Researcher: What surface does this nanobody cover on its target, a DUF6314 domain-containing protein from Rhodobacterales?

Target sequence: MITLDDFAGMWRLSRHIEDALAGGTARLEGYCRFDRDGEGLLCTEGGTLTVPGQASLSAERRYLWRSDPAGIAVFFDDGRFFHRFDPNAAIPRADHDCAPDAYAVRYDFSGWPLWTAEWRVKGPRKDYVSVSQFSRRRRSPEADDRPCRD

Starting nanobody: EVQLVESGGGLVQPGRSLTLSCAASGFEVSEYFVGWYRQAPGKQRELVAAINFRSKAYADSVKGRFTISRDNAKNSIYLQMNSLRPEDTALYYCAILKWYFFVFVNEGGAYYWGQGTQVTVSS

The predicted pose of the binder on its target:
Amino acid sequence: MITLDDFAGMWRLSRHIEDALAGGTARLEGYCRFDRDGEGLLCTEGGTLTVPGQASLSAERRYLWRSDPAGIAVFFDDGRFFHRFDPNAAIPRADHDCAPDAYAVRYDFSGWPLWTAEWRVKGPRKDYVSVSQFSRRRRSPEADDRPCRD
Amino acid sequence: EVQLVESGGGLVQPGRSLTLSCAASGFEVSEYFVGWYRQAPGKQRELVAAINFRSKAYADSVKGRFTISRDNAKNSIYLQMNSLRPEDTALYYCAILKWYFFVFVNEGGAYYWGQGTQVTVSS
């Protein structure tokens, strides 16, 4: 149903972070772009990170996404394994231990092509929730019909 | 013991480039928020760039001109500074940042500081 190739292209990204330890929030508004990268995709997130009462920052992340028999495997951009999820499971989820911290993600693809990722992170000095919403840019009548003449 | 040793500062002409280095010991740079602050004469110390295991962040004033990077094998972080301007003149500090952006955007945003390396951009 959902395969790795379905993620390819540009997504609008809206992220909200609730930090229970610091007692505050942060927001990221930007994009996530999946470019072809050999047999997989290079996921590039970018955007403006805003904390109330402070100057904004430009933030970015990169991941490598790969298909395998169990679903989609996600790696940091240096090749270390991060987590794996099945996009067609009833509740796509994964854990990642980075001792002493624990990371857990829940994905929701039920509203495809609108989808979300919720990360919960707990450790001795971390206690936050990050909810990311991904959506396609609006449909263009010319999107599939435009000749590739660059 | 935690140590941060900056190097690579100097006097350069506008439009030129410099690379700052920060050699860390006593902790693994891959496991923390680490980054660069700068302080110009008469101004408050400000965040320039930060990096952790998966994310980078930049002040708007340097986005597109400066690049932060990390070499885990050398336990070091770097700041590539391109298209330098007189406004970039400052003492640049390597720092271990408090592990969320809320805290490190103000003067209390770091656990540890290096001694700094001077960057002067003038004709």

Modeller: A patch of strands and adjoining loops. The binder's CDR2 pairs backbone to backbone with target Ser58 and Glu60, while CDR3 reaches the target loops around Ala22, Gln54 and Arg125. Numbering is sequential along each chain, not an antibody scheme. All structures and binding effects here are computed, not measured. Each mutant is built from and compared with the incumbent, the best design so far.

Researcher: Does Phe101→Asp/Phe102→Lys in the binder's CDR3 help or hurt?

Modeller: It hurts predicted binding badly. Phe101 has no steady partner, but Phe102 rests against target Asp19, Ala22, Thr25, Ala26 and Val51. Charges may suit this partly nonpolar patch poorly, though the mutant yields no reliable pose to inspect.

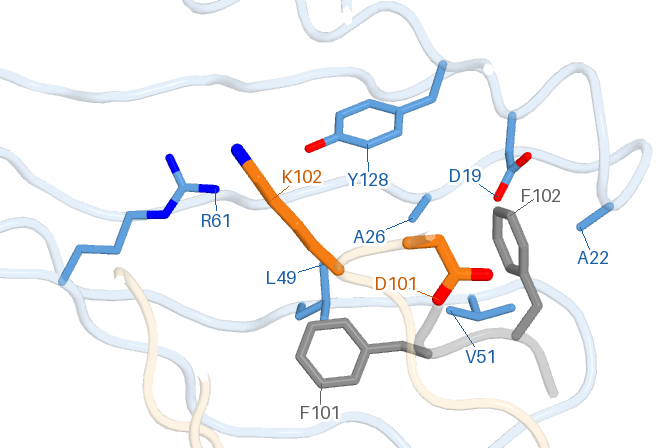
Phe101→Asp/Phe102→Lys overlaid on the earlier pose, with old side chains gray, new ones orange, and target residues including Asp19, Ala22 and Val51 blue. The close-ups each come from a single predicted structure, whose polar contacts are dashed; the description keeps to bonds found in a majority of the models.

Researcher: What's the verdict on Phe101→Trp/Phe104→Val?

Modeller: Unfavourable, with weaker predicted binding. Trp101 gains packing on target Ile17 and Tyr128 and hydrogen-bonds to the latter, while position 104 stays peripheral. However, binder Ser55 loses its hydrogen bond to target Arg61, and binder Trp99 leaves target Lys126, possibly outweighing the gains.

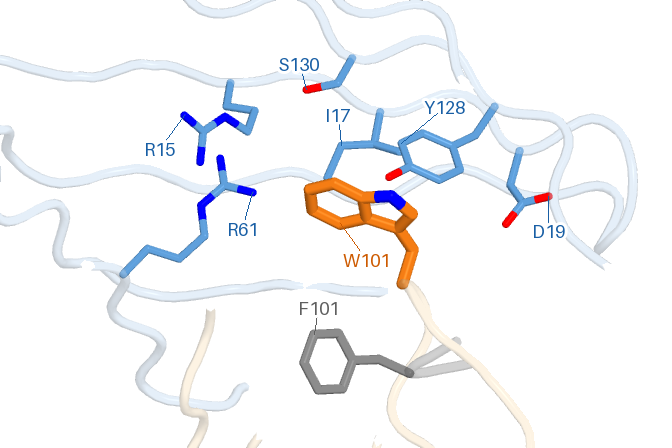
Phe101→Trp beside target Ile17, Arg61 and Tyr128.

Researcher: True or false: Phe53→Gly/Lys56→Leu/Trp99→Tyr would boost affinity.

Modeller: False; predicted affinity falls steeply, and no dependable pose emerges. In the incumbent, Phe53 lies against target Phe76 and Tyr103, Lys56 against Glu60, and Trp99 against Arg125 and Lys126. Glycine removes a ring and may loosen CDR2, but its effect isn't isolated.

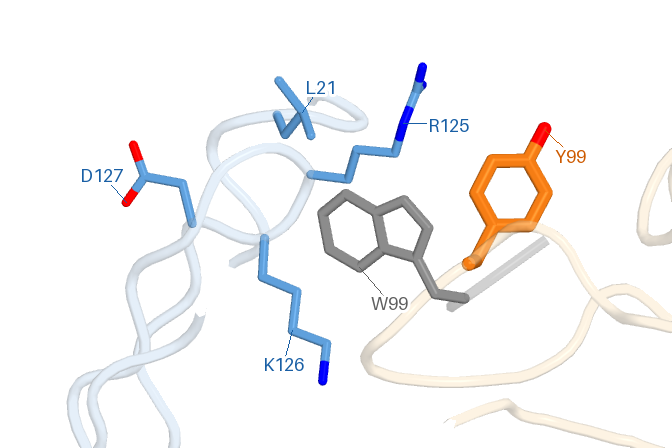
Trp99→Tyr overlaid on the earlier pose, near target Arg125 and Lys126.

Researcher: Does the Arg54→Asn/Tyr111→Glu mutant hold the target more tightly?

Modeller: Seemingly not; its modelled grip stays similar, so the starting design remains the incumbent. Asn54 removes a positive charge beside target Arg61 and pairs with the backbone of Arg62, while Glu111 forms a salt bridge with target Arg125. Losing binder Ser55's hydrogen bond to Arg61 may offset this.

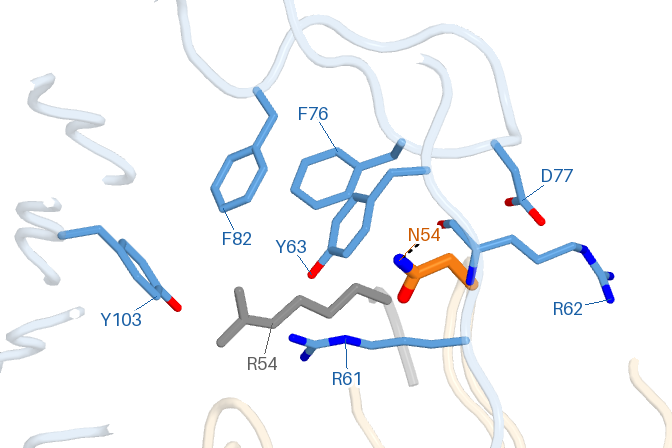
Arg54→Asn near target Arg61, Arg62 and Phe76.

Researcher: Does Arg54→Asn/Lys56→Leu bring stronger binding than the incumbent's?

Modeller: Yes, stronger binding is predicted, and both mutations carry forward. Asn54 again trades likely repulsion from target Arg61 for hydrogen bonding to the Arg62 backbone. Leu56 keeps the backbone pairing with target Glu60. The pose also shifts, and neither mutation can take sole credit.

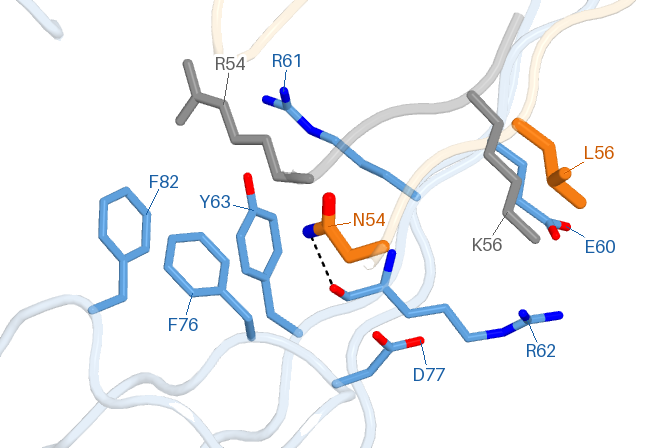
Arg54→Asn/Lys56→Leu along target Glu60, Arg61 and Arg62.

Researcher: Does Glu107→Ala strengthen the binder's hold?

Modeller: Yes, it strengthens predicted binding and is kept. Glu107 only grazes target Ala22 and Arg125, and alanine has no lasting contact. Binder Val105 gains packing on target Ile17, so the benefit may come indirectly from how CDR3 settles.

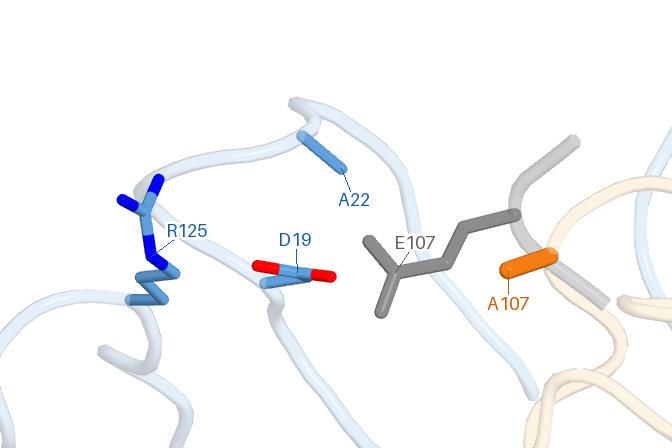
Glu107→Ala near target Asp19, Ala22 and Arg125.

Researcher: Does Phe53→Tyr/Phe104→Met/Asn106→Gly help or hurt?

Modeller: Neither, by prediction, so the incumbent stays. Tyr53 preserves packing on target Phe76. Met104 exchanges the ring's contacts with target Leu49 and Ala59 through Arg61 for Gln54, and Gly106 gives up a hydrogen bond to that glutamine. The contacts don't explain why these losses cost so little.

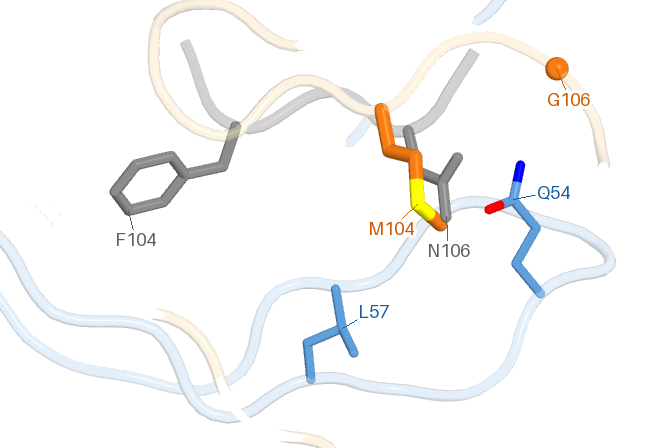
Phe104→Met/Asn106→Gly beside target Gln54 and Leu57.

Researcher: What's the verdict on Ser55→Leu?

Modeller: Unfavourable: computed binding weakens. Leucine still touches target Arg61 but lacks the hydroxyl that hydrogen-bonds to it, a plausible cost in this pose. A salt bridge from binder Glu31 to target Arg80 also disappears.

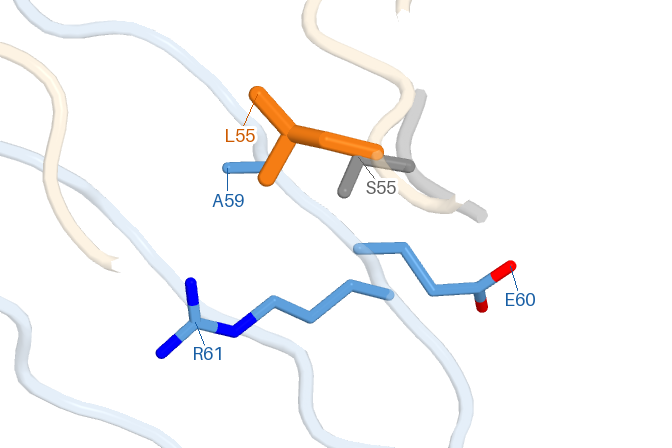
Ser55→Leu beside target Ala59, Glu60 and Arg61.

Researcher: True or false: Ser55→Leu/Ala57→Leu/Phe102→Val would raise affinity.

Modeller: True, predicted affinity goes up, making this the incumbent. The leucines rest on target Arg61 and Ala59. Phe102 has by now moved to a target patch around Phe76 and Tyr103; in the shifted pose, Val102 sits on target Asp19, Thr25 and Val51 instead. Since Ser55→Leu alone is unfavourable, its companions apparently compensate or change its surroundings.

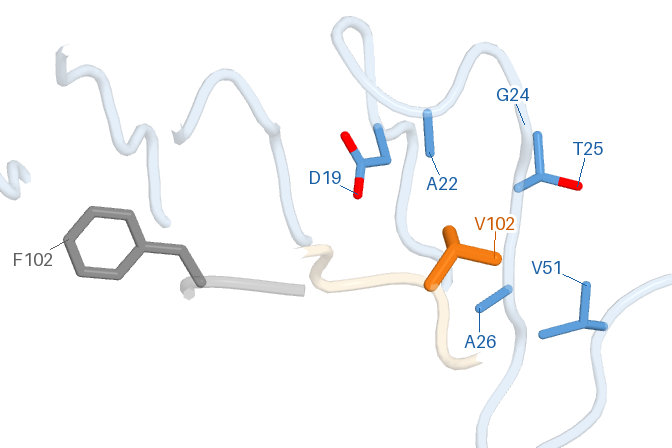
Phe102→Val near target Asp19, Thr25 and Val51.

Researcher: Does the Asn54→Phe mutant hold on more tightly?

Modeller: Seemingly not; its modelled grip loosens. The ring contacts target Arg61, Tyr63 and Phe76 but cannot make asparagine's hydrogen bond to the Arg62 backbone. A small polar side chain seems worth more here than extra packing.

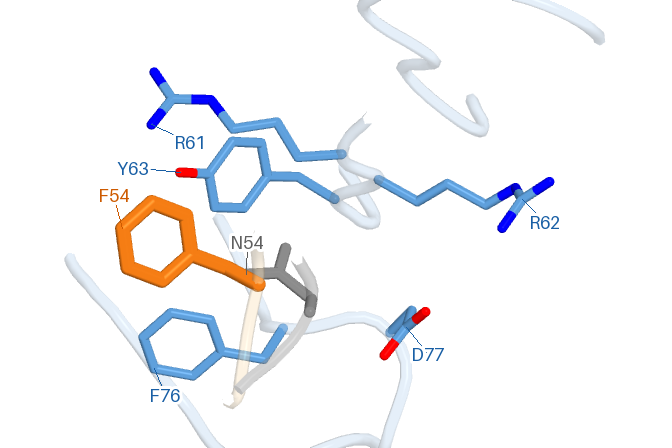
Asn54→Phe among target Arg61, Tyr63 and Phe76.

Researcher: Does Asn54→Arg/Leu56→Ala bind more strongly than the incumbent?

Modeller: No, predicted binding weakens. Ala56 retains the backbone pairing with target Glu60. Arg54 hydrogen-bonds to target Tyr63, but it drops the Arg62 bond and restores positive charge beside Arg61, which may be the problem.

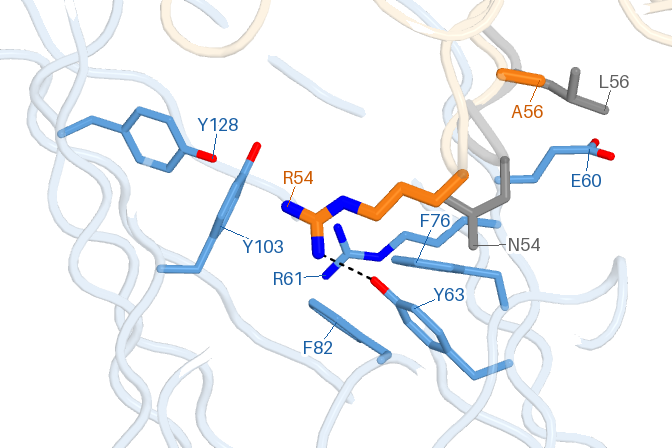
Asn54→Arg/Leu56→Ala near target Glu60, Arg61 and Tyr63.

Researcher: Does Leu55→Arg strengthen the hold?

Modeller: No, binding is expected to get weaker. Leucine's packing on target Arg61 gives way to a close approach of like charges, so repulsion is a likely cause.

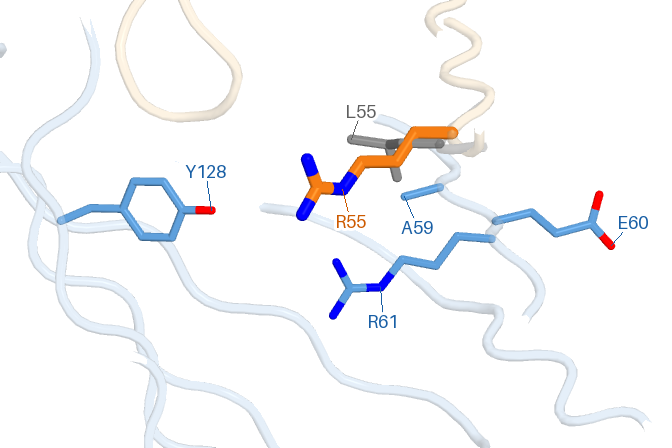
Leu55→Arg beside target Glu60, Arg61 and Tyr128.

Researcher: Does Leu55→Asp/Val102→Gln help or hurt?

Modeller: It hurts greatly in the predictions, although Asp55 forms a salt bridge with target Arg61. Gln102 hydrogen-bonds to that arginine too, abandoning valine's patch. The pose shifts, parting binder Phe101 from target Ile17 and binder Val105 from target Leu57. The polar gains apparently cannot replace that packing.

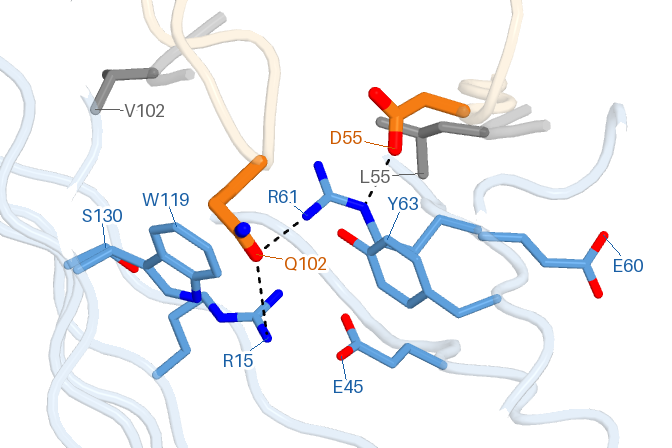
Leu55→Asp/Val102→Gln near target Arg15, Glu60 and Arg61.

Researcher: What's the verdict on Asn54→Lys?

Modeller: Unfavourable, with far weaker predicted binding. Lysine reaches target Phe76 and hydrogen-bonds to Tyr103, but gives up asparagine's contacts with target Arg61 and Arg62. A long, positive side chain seems ill suited to this spot.

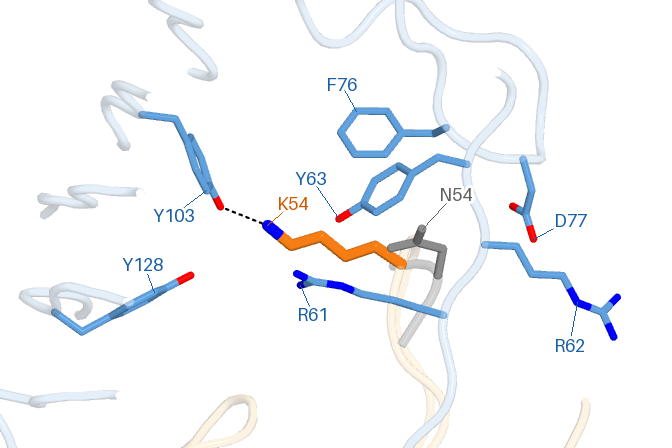
Asn54→Lys among target Arg61, Phe76 and Tyr103.

Researcher: True or false: Val105→Ser would boost affinity.

Modeller: False; computed affinity stays about level, and valine remains. Both make a backbone hydrogen bond to target Gln54. Serine loses packing on target Gln54 and Leu57 but adds hydrogen bonding to the glutamine, perhaps an even trade.

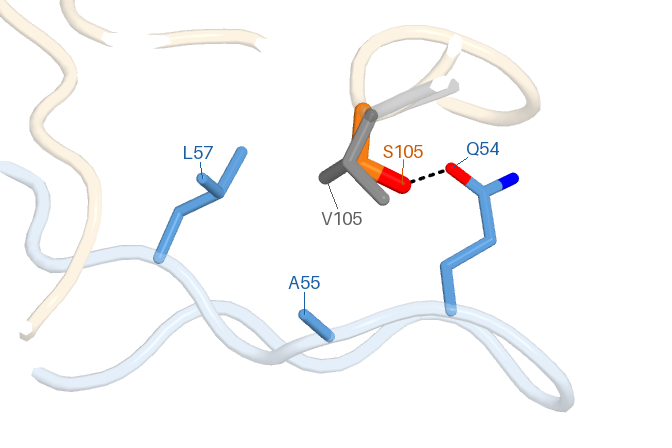
Val105→Ser beside target Gln54, Ala55 and Leu57.

Researcher: Does the Trp99→Tyr/Phe101→Tyr mutant grip more tightly?

Modeller: Seemingly yes, as modelled, and it becomes the incumbent. Position 99 moves from target Lys126 to Leu21 and Ala22, while binder Phe33 and Phe53 take over that lysine. Tyr101 keeps the packing on target Ile17 and Tyr128 and hydrogen-bonds to Arg15 and Arg61. Its hydroxyl plausibly suits those arginines, though either mutation could supply the gain.

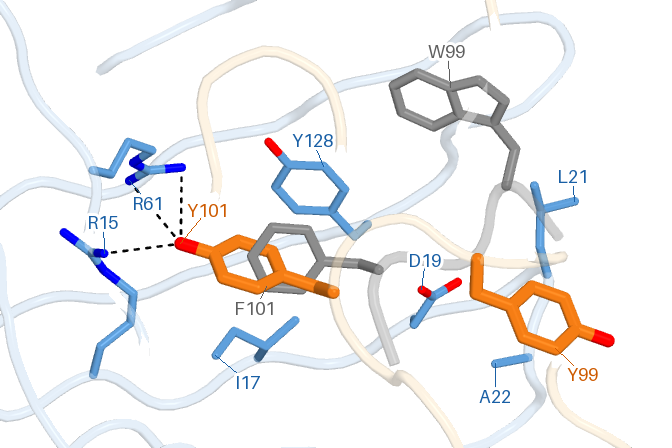
Trp99→Tyr/Phe101→Tyr near target Arg15, Ile17, Leu21 and Arg61.

Researcher: Does Tyr58→Leu/Tyr100→Arg bring stronger binding than the incumbent's?

Modeller: No, predicted binding weakens sharply. Leu58 keeps the backbone pairing with target Ser58. Tyr100 hydrogen-bonds to target Arg61 and leans on Lys126, whereas arginine puts a positive charge near both. Repulsion is plausible, though losing the ring at 58 may contribute.

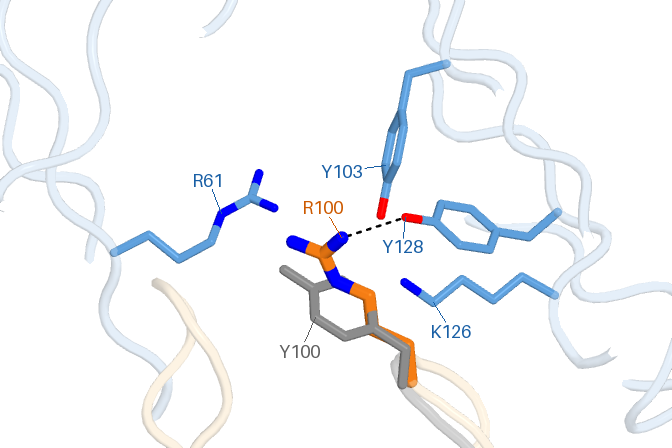
Tyr100→Arg near target Arg61, Lys126 and Tyr128.

Researcher: Which design comes out best overall?

Modeller: The one carrying Arg54→Asn/Ser55→Leu/Lys56→Leu/Ala57→Leu/Trp99→Tyr/Phe101→Tyr/Phe102→Val/Glu107→Ala. It is predicted to bind far better than the start, with a confidently modelled interface.

Final sequence: EVQLVESGGGLVQPGRSLTLSCAASGFEVSEYFVGWYRQAPGKQRELVAAINFNLLLYADSVKGRFTISRDNAKNSIYLQMNSLRPEDTALYYCAILKYYYVVFVNAGGAYYWGQGTQVTVSS

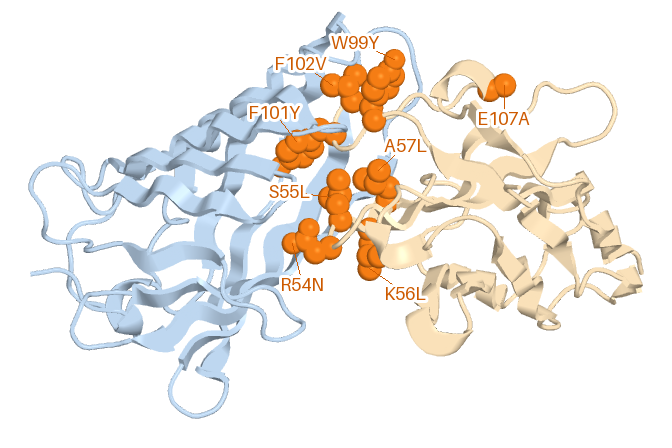
The whole final complex, with the target pale blue, the binder pale orange, and side chains that differ from the start as orange spheres.

Researcher: So what does this target want from a binder?

Modeller: In CDR2, the predictions favour backbone pairing of binder positions 56 and 58 with target Glu60 and Ser58. They prefer a small, neutral asparagine at 54 beside target Arg61. Leucines at 55 and 57 cover target Arg61 and Ala59, but are supported only together with Val102.

In CDR3, they favour tyrosines at 99 to 101, whose rings cover target Leu21, Lys126, Tyr128 and Ile17, with 100 and 101 also hydrogen-bonding to target Arg61. A compact nonpolar residue at 102 fits by target Val51, alanine beats glutamate at 107, and 105 accepts valine or serine while its backbone holds target Gln54.

They disfavour bulk at binder position 54 and positive charge at 54, 55 or 100, all near target Arg61. Combinations with glycine at 53 or a polar or charged residue at 102 also fare poorly, and a new salt bridge is no guarantee of better predicted binding.